Designing a minibinder against archaeal NusA

The target is an archaeal protein annotated as probable transcription termination protein NusA, and the sequence used may be a single domain of it. Its binding site is made of short helices, strands and glycine-containing loops, over which a 63-residue minibinder lays two helices.

Target sequence: MSKVKLTSEGMRYIALLESLTGAVTRDCVIDEDNTRVIFVIKKGEMGIAIGKKGCNINRVKKAIGKHIEIVEYSEDADEFIRNSFLPATIQKMSIRNEDGKRLAYVEILPNDKGIVIGRNGRNIQKARILAERHHGIDDIVIQ

Starting binder: HRMSPAEIRAFMVQLALDDAEDDLEAAERSGSGDAEELRYLVRPLRRLLRPAYAAYDAAQEEQ

Predicted complex (target, then binder):
């Protein structure tokens, strides 16, 4: 099982998402600084969470009143990090041990830097938080 | 039915773009310096939108 620590509010949001969509949810990160809630969805259930024409996830967004982000879970660290950056595409990735830390080095297209980093670094922050929580990755380095 | 990877990606592009455009509108209204950074984010998302829908259409024809 994951070592993910959930707050009471995070568990409430998971229950709400599962109730409204039916998708099994593995994690909820509440990011107050960016007024968003980030859900990690069971592999294969993104379509359930989104719903036809987004109907399910739009109901969740309306119920919570914040921006909603979803990321598909994977037991493979490479795949999970790639999922965390969608819609941006990672060109190459390698995970290395350096000085007792696990670092993911990612290569992106130059034209995608805005999406990968996000406003005030919020997208790279999301990827870093999730990679640490679910795969023990200590940092993600953009090359 | 499950969404194809192309459908998921198209939705993710649209969601990210909607959020960024909301933020840009707010920044422009307030005169914030953030507006320029947000335009930097919005342009690549808009560029991704057409190919994402094209991939979706192609996936539908493979059924």
């Amino acid at each position: 099982m994951s070592k993910v620590k959930l707050t009471s509010e995070g568990m409430r949001y998971i229950a709400l998402l599962e109730s409204l969509t039916g998708a099994v949810t593995r994690d909820c990160v509440i990011d107050e600084d960016n007024t968003r809630v980030i859900f990690v969805i069971k592999k294969g259930e993104m379509g359930i969470a989104i719903g036809k024409k987004g109907c399910n996830i739009n109901r969740v967004k309306k119920a919570i009143g914040k921006h909603i982000e979803i990321v598909e879970y994977s037991e493979d660290a490479d795949e999970f990090i790639r999922n965390s950056f969608l819609p941006a595409t990672i060109q190459k990735m390698s995970i290395r041990n350096e000085d007792g830390k696990r670092l993911a080095y990612v290569e992106i297209l130059p034209n995608d830097k805005g999406i990968v980093i996000g406003r005030n670094g919020r997208n790279i922050q999301k990827a870093r938080i999730l990679a640490e929580r679910h795969h023990g990755i200590d940092d993600i380095v953009i090359q | 039915h499950r969404m194809s990877p192309a459908e998921i990606r198209a939705f993710m592009v649209q969601l990210a773009l909607d959020d960024a455009e909301d933020d840009l509108e707010a920044a422009e209204r307030s005169g914030s310096g953030d507006a320029e950074e947000l335009r930097y984010l919005v342009r690549p998302l808009r560029r991704l939108l057409r190919p994402a829908y094209a991939a979706y259409d192609a996936a539908q024809e493979e059924q």

In the starting model, the binder's first helix runs past target Met46, Ile50, Pro87 and His67, while its second crosses target Ile115 and Arg119. Every structure here is predicted, and every verdict on binding is computed from those structures rather than measured. All swaps are made in the binder, and each round is compared with the incumbent, the best design so far.

1. With arginine in place of Asp19 and phenylalanine in place of Glu37, predicted binding improves. Arg19 gives up a salt bridge to target Lys61 but keeps a hydrogen bond to His67 and reaches the backbone of Asn34, despite lying near the target's positive Arg122. Phe37 trades a backbone hydrogen bond with target Asn120 for a seat against Gly118 and Arg119, where glycine plausibly leaves room for a flat ring. Both swaps are carried forward.

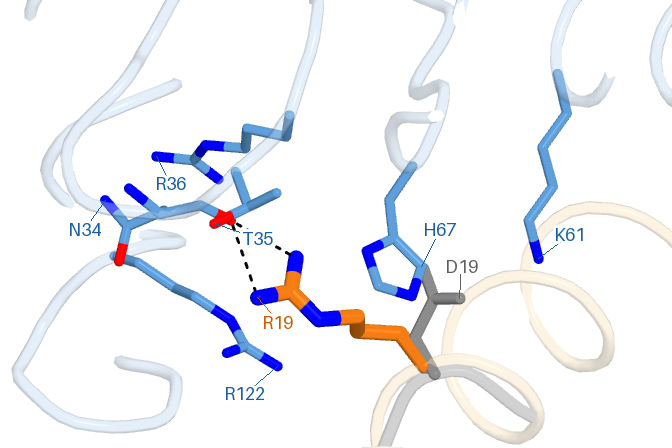
Arginine in place of Asp19 near target Asn34, Lys61, His67 and Arg122, with the old side chain gray, the new one orange and target residues blue. Each close-up shows one of several predicted models, with close polar atoms joined by dashes; some don't hold up in repeat predictions, and the text doesn't count them.

2. When isoleucine stands in place of Ala16 and phenylalanine in place of Leu38, predicted binding goes down sharply. No reliable complex emerges. Ala16 sits against target Pro87 and Leu38 against target Arg119, so added bulk at either may crowd the interface.

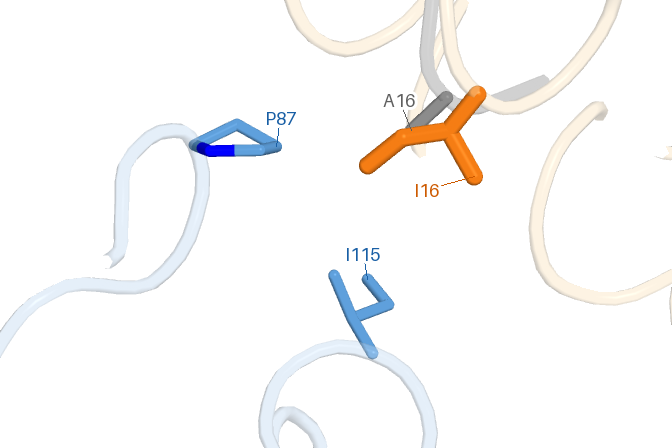
Isoleucine in place of Ala16, with target Pro87 and Ile115.

3. Glutamine in place of His1 and phenylalanine in place of Arg9 render the binder neither more nor less potent in prediction. Gln1 leaves target Gly47. Phe9 covers target Leu86 and Pro87, but arginine's backbone hydrogen bond to Pro87 disappears, and binder Met12 loses touch with both residues. Gains and losses may cancel, and the incumbent stays.

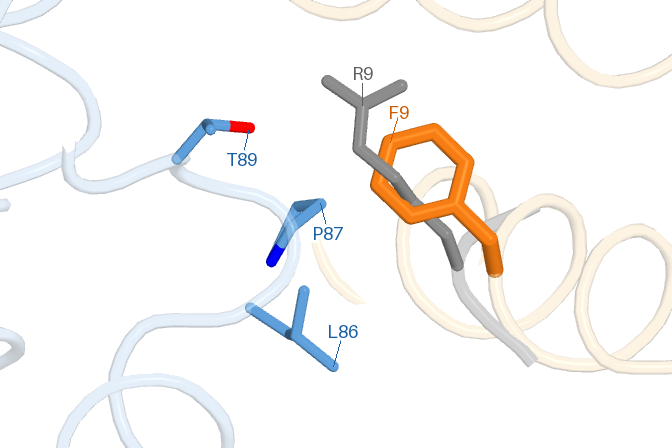
Phenylalanine in place of Arg9, with target Leu86, Pro87 and Thr89.

4. Our calculations indicate that phenylalanine in place of both Met3 and Ile8, with aspartate in place of Ala16, strongly disfavors the complex. The binder finds no dependable position. The original residues meet a nonpolar surface of target Met46, Gly47, Ile50 and Pro87, where rigid rings might not fit and a buried charge would be costly.

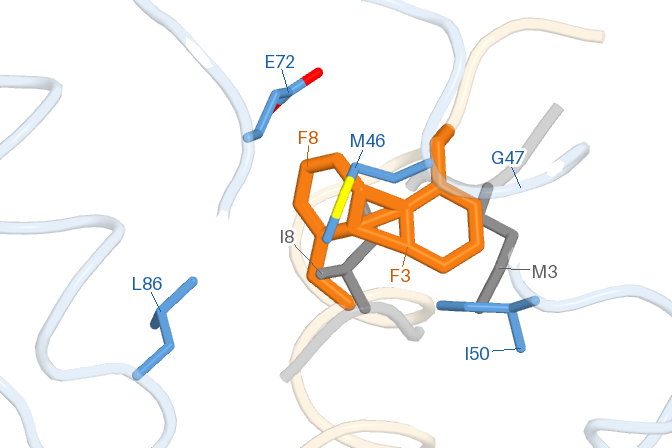
Phenylalanine in place of Met3 and Ile8, with target Met46, Gly47 and Ile50.

5. For methionine in place of Asp22 and alanine in place of Leu45, predicted binding is lower. Both Asp22's and Arg19's hydrogen bonds to target His67 are lost. On the second helix, alanine only grazes target Ile115, which leucine covers well. Either loss could explain the decline.

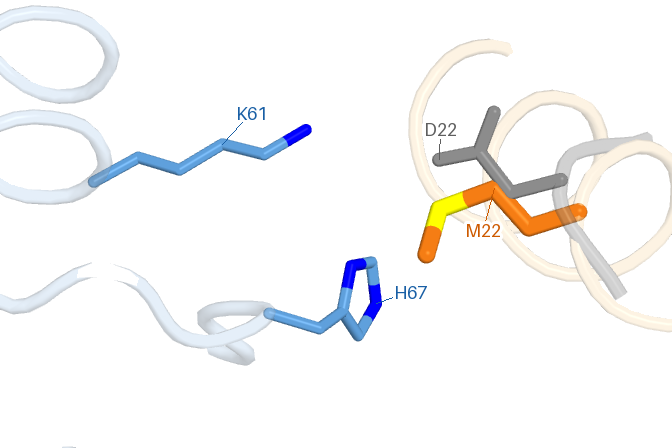
Methionine in place of Asp22, with target Lys61 and His67.

6. The variant with threonine in place of Phe11, phenylalanine in place of Leu15 and alanine in place of Arg19 is predicted to bind far less tightly than the incumbent. Its placement is too uncertain to read. The swaps remove a ring from target Ile50, Gly54 and Ile57, add bulk near Ile68, and delete the side chain that bonds to Asn34 and His67, so no single cause stands out.

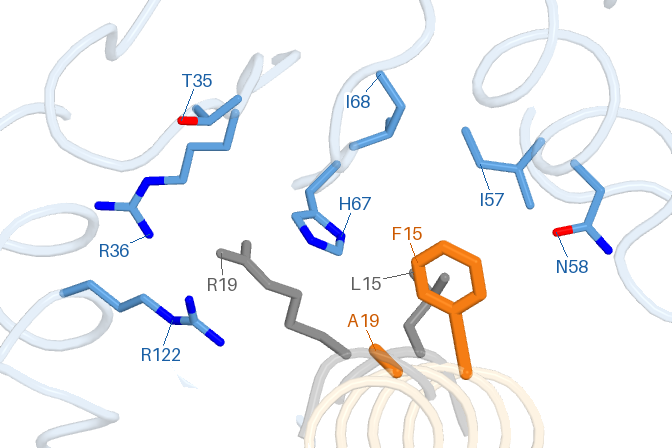
Alanine in place of Arg19 and phenylalanine in place of Leu15, with target Ile57, His67, Ile68 and Arg122.

7. With tryptophan in place of Asp34 and methionine in place of Leu48, predicted binding weakens. Asp34 forms a salt bridge with target Arg119, which tryptophan merely brushes. Met48 loses leucine's faint contact with target Pro87 and Ile115. The missing charge pair seems the likelier cost.

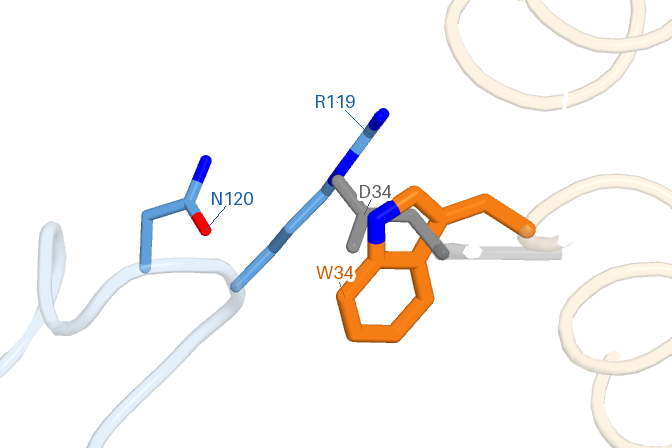
Tryptophan in place of Asp34, with target Arg119 and Asn120.

8. When glutamine stands in place of both Arg9 and Asp34, computed binding goes down. Gln9 keeps the backbone bond to target Pro87 but leaves Leu86. Gln34 hydrogen-bonds to target Arg119 and Asn120, and binder Asp22 gains a salt bridge to target Lys61. Together with round 7, this suggests that position 34 benefits from a negative charge.

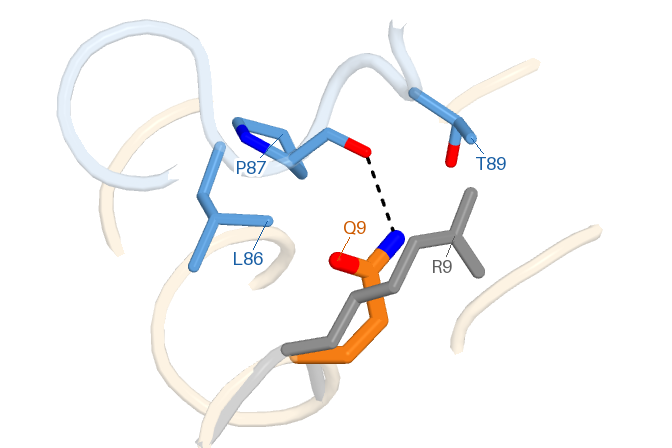
Glutamine in place of Arg9, with target Leu86, Pro87 and Thr89.

9. Leucine in place of Phe11 and threonine in place of Asp23 render the binder much less potent in prediction. No trustworthy arrangement is found. Leucine changes the shape facing target Ile50, Gly54 and Ile57, while threonine cannot reproduce Asp23's salt bridges to target Arg119 and Arg122.

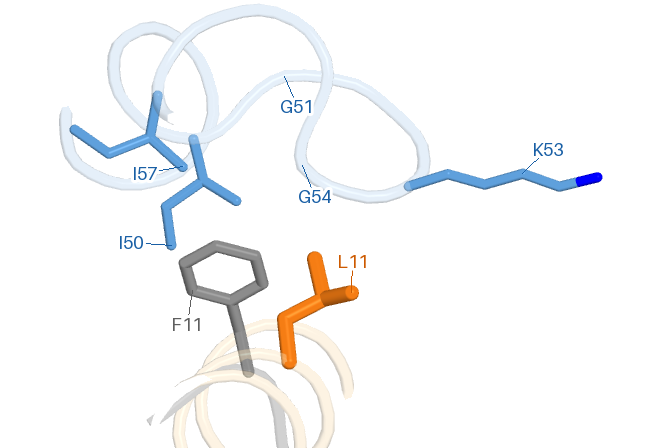
Leucine in place of Phe11, with target Ile50, Gly54 and Ile57.

10. Our calculations indicate that tryptophan in place of both Arg9 and Met12 strongly disfavors association. The model cannot settle on a complex. Met12 nestles among target Ile70, Leu86 and Pro87, with Arg9 alongside, and the large rings may overfill this shared space.

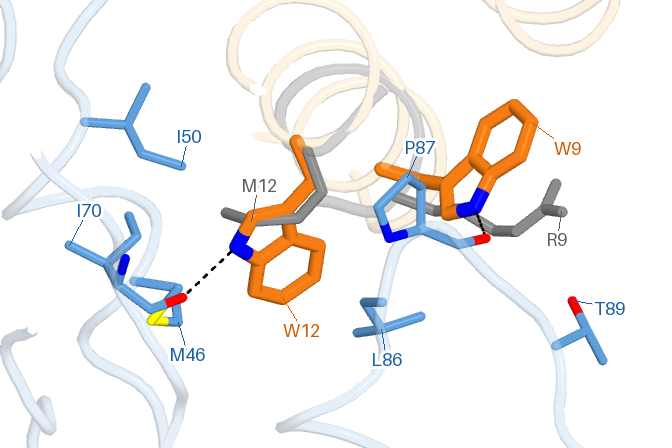
Tryptophan in place of Arg9 and Met12, with target Ile70, Leu86 and Pro87.

11. For proline in place of Leu15 and leucine in place of Phe37, predicted binding is much lower. Pro15 loses a slight contact with target Ile68 and probably distorts the first helix, since proline cannot donate a backbone hydrogen bond. Leu37 fails to hold target Gly118 and Arg119, and binder Asp34 sits less snugly against that arginine.

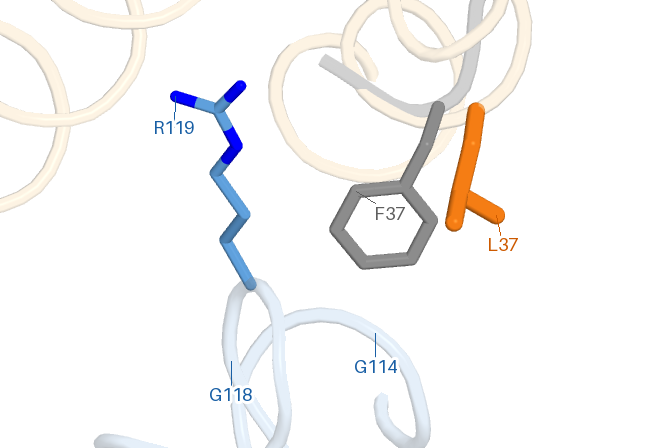
Leucine in place of Phe37, with target Gly114, Gly118 and Arg119.

12. The variant with asparagine in place of His1 and leucine in place of Arg9 is predicted to bind about as tightly as the incumbent. Asn1 shifts from target Gly47 to Ile48, and Leu9 touches Pro87 without bonding to it. Binder Met12 moves from target Leu86 and Pro87 to Met46, while Arg19 loses its bond to target His67. The rearrangement brings no clear gain and is not kept.

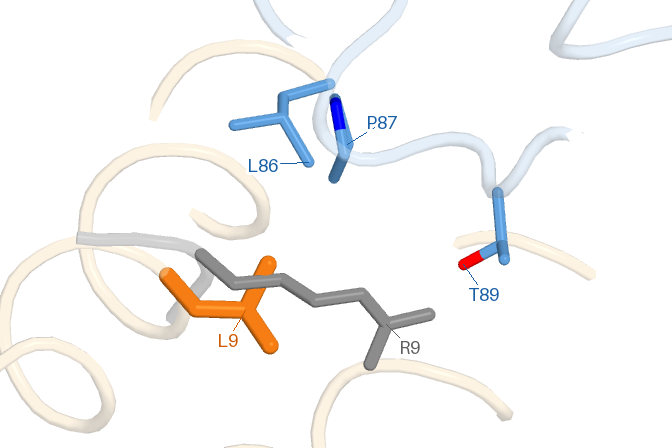
Leucine in place of Arg9, with target Leu86, Pro87 and Thr89.

13. With leucine in place of Arg19 and phenylalanine in place of Tyr56, predicted binding weakens greatly. Leu19 still rests against target His67 and Arg122, but cannot hydrogen-bond to Asn34 or His67. Position 56 stays clear of the target either way, which points to the lost polar contacts, although an effect on the binder's fold remains possible.

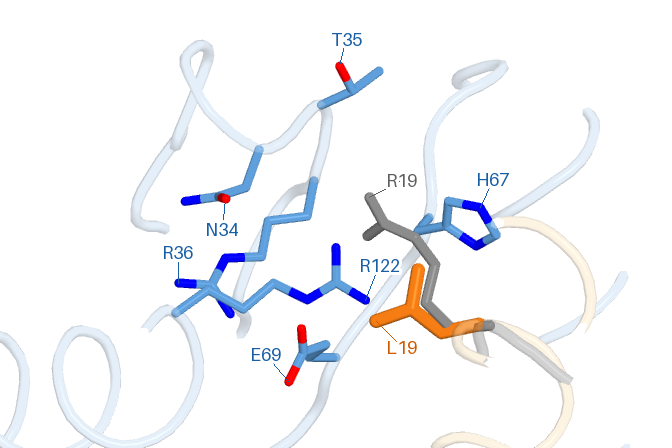
Leucine in place of Arg19, with target Asn34, His67 and Arg122.

14. When glutamine stands in place of Phe11 and lysine in place of Pro44, predicted binding goes up. Gln11 leaves target Ile57 but keeps Ile50, meets Lys53 and hydrogen-bonds to the backbone of Gly54. Lys44 exchanges proline's contact with target Ile115 for a salt bridge to Asp112 and a backbone bond to Asn111; removing proline may also steady the second helix. Arg19's bond to target His67 lapses, yet the pair becomes part of the incumbent.

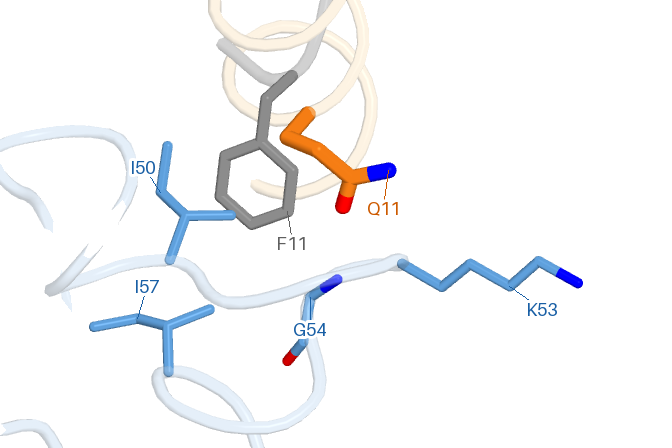
Glutamine in place of Phe11, with target Ile50, Lys53, Gly54 and Ile57.

15. Arginine in place of Met12 and isoleucine in place of Leu45 render the binder less potent in prediction. Contacts are gained: Arg12 bonds to the backbones of target Ile70 and Asn83, and Ile45 reaches Pro87 as well as Ile115. However, arginine brings charge among target Met46 and Leu86 and close to positive Lys126, which may outweigh those gains.

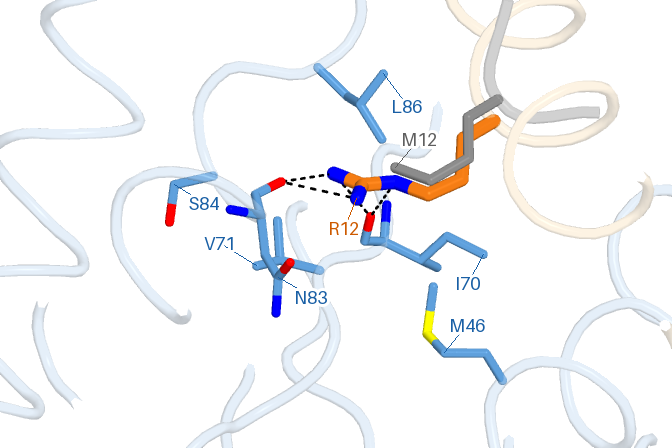
Arginine in place of Met12, with target Met46, Ile70, Asn83 and Leu86.

16. Our calculations indicate that tyrosine in place of Phe37 and histidine in place of Leu38 strongly disfavor the complex. Both still touch target Arg119, but Tyr37 leaves Gly114 and Gly118, and binder Asp23 loses its salt bridge to Arg119. More polar side chains apparently disturb the fit around that arginine.

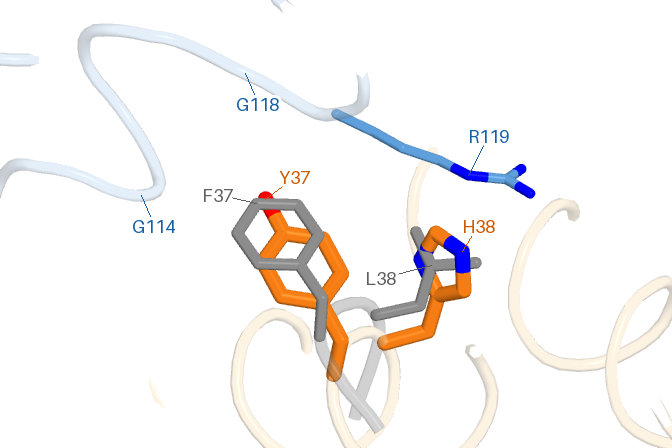
Tyrosine in place of Phe37 and histidine in place of Leu38, with target Gly114, Gly118 and Arg119.

17. For serine in place of Asp23 and arginine in place of Leu48, predicted binding is far lower. Arg48 gains a salt bridge to target Asp112 and a backbone bond to Pro87, and binder Arg19 swings from target Asn34 toward Glu69. Ser23, however, forfeits the salt bridges to target Arg119 and Arg122. As in round 9, a steep fall accompanies removal of this acid.

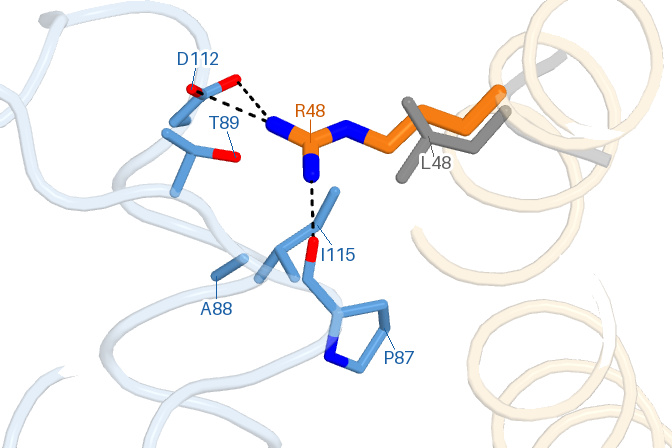
Arginine in place of Leu48, with target Pro87, Asp112 and Ile115.

18. The variant with glycine in place of His1, valine in place of Met3 and phenylalanine in place of Arg9 is predicted to bind more tightly than the incumbent. Position 1 makes no lasting contact before or after. Val3 keeps target Gly47 and moves from Ile50 to Gly51 and Lys52, while binder Glu7 gains a bond to the backbone of target Lys53. Phe9 trades its predecessor's hydrogen bond for cover over target Leu86 and Pro87. The smaller valine may let the binder settle closer, but no swap is isolated, and all three are kept.

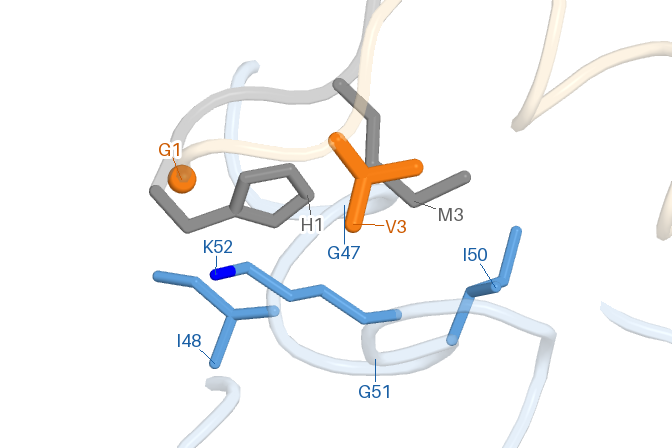
Valine in place of Met3 and glycine in place of His1, with target Gly47, Ile50, Gly51 and Lys52.

The best design combines the swaps of rounds 1, 14 and 18. Its interface is modelled with confidence, and its predicted binding is far better than that of the starting binder.

Final binder: GRVSPAEIFAQMVQLALDRAEDDLEAAERSGSGDAEFLRYLVRKLRRLLRPAYAAYDAAQEEQ

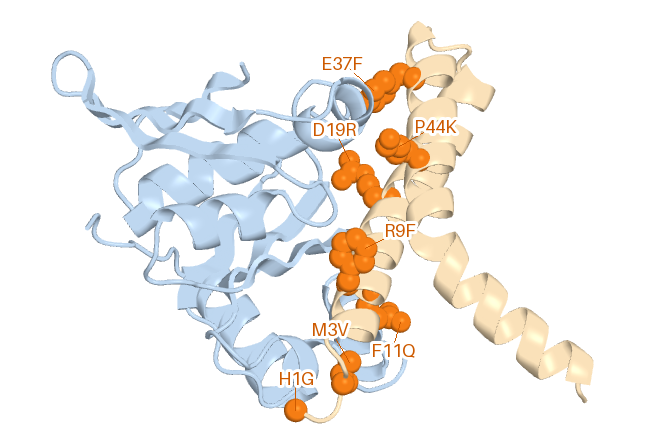
The final complex, with the target pale blue, the binder pale orange and side chains that differ from the start shown as orange spheres.

Because swaps were always tested together, preferences at single positions are inferences. Along the first helix and its leading loop, the predictions favor a nonpolar face: compact Val3 by target Gly47, Ile8 and Met12 by target Met46, and small Ala16 by target Pro87. Position 9 accepts phenylalanine, leucine or arginine. Polar residues that reach the target's backbone also suit, namely Gln11 beside Gly54 and Arg19 beside Asn34, with Asp22 bonding to target His67.

Around target Arg119, the predictions favor acids at binder positions 23 and 34, phenylalanine at 37 and leucine at 38. Further along the second helix, they favor leucines at 41 and 45 over target Ile115, and lysine at 44 opposite target Asp112. They argue against neutralizing those acids, placing bulk or charge at 12 or 16, putting leucine or alanine at 19, and introducing proline into the first helix.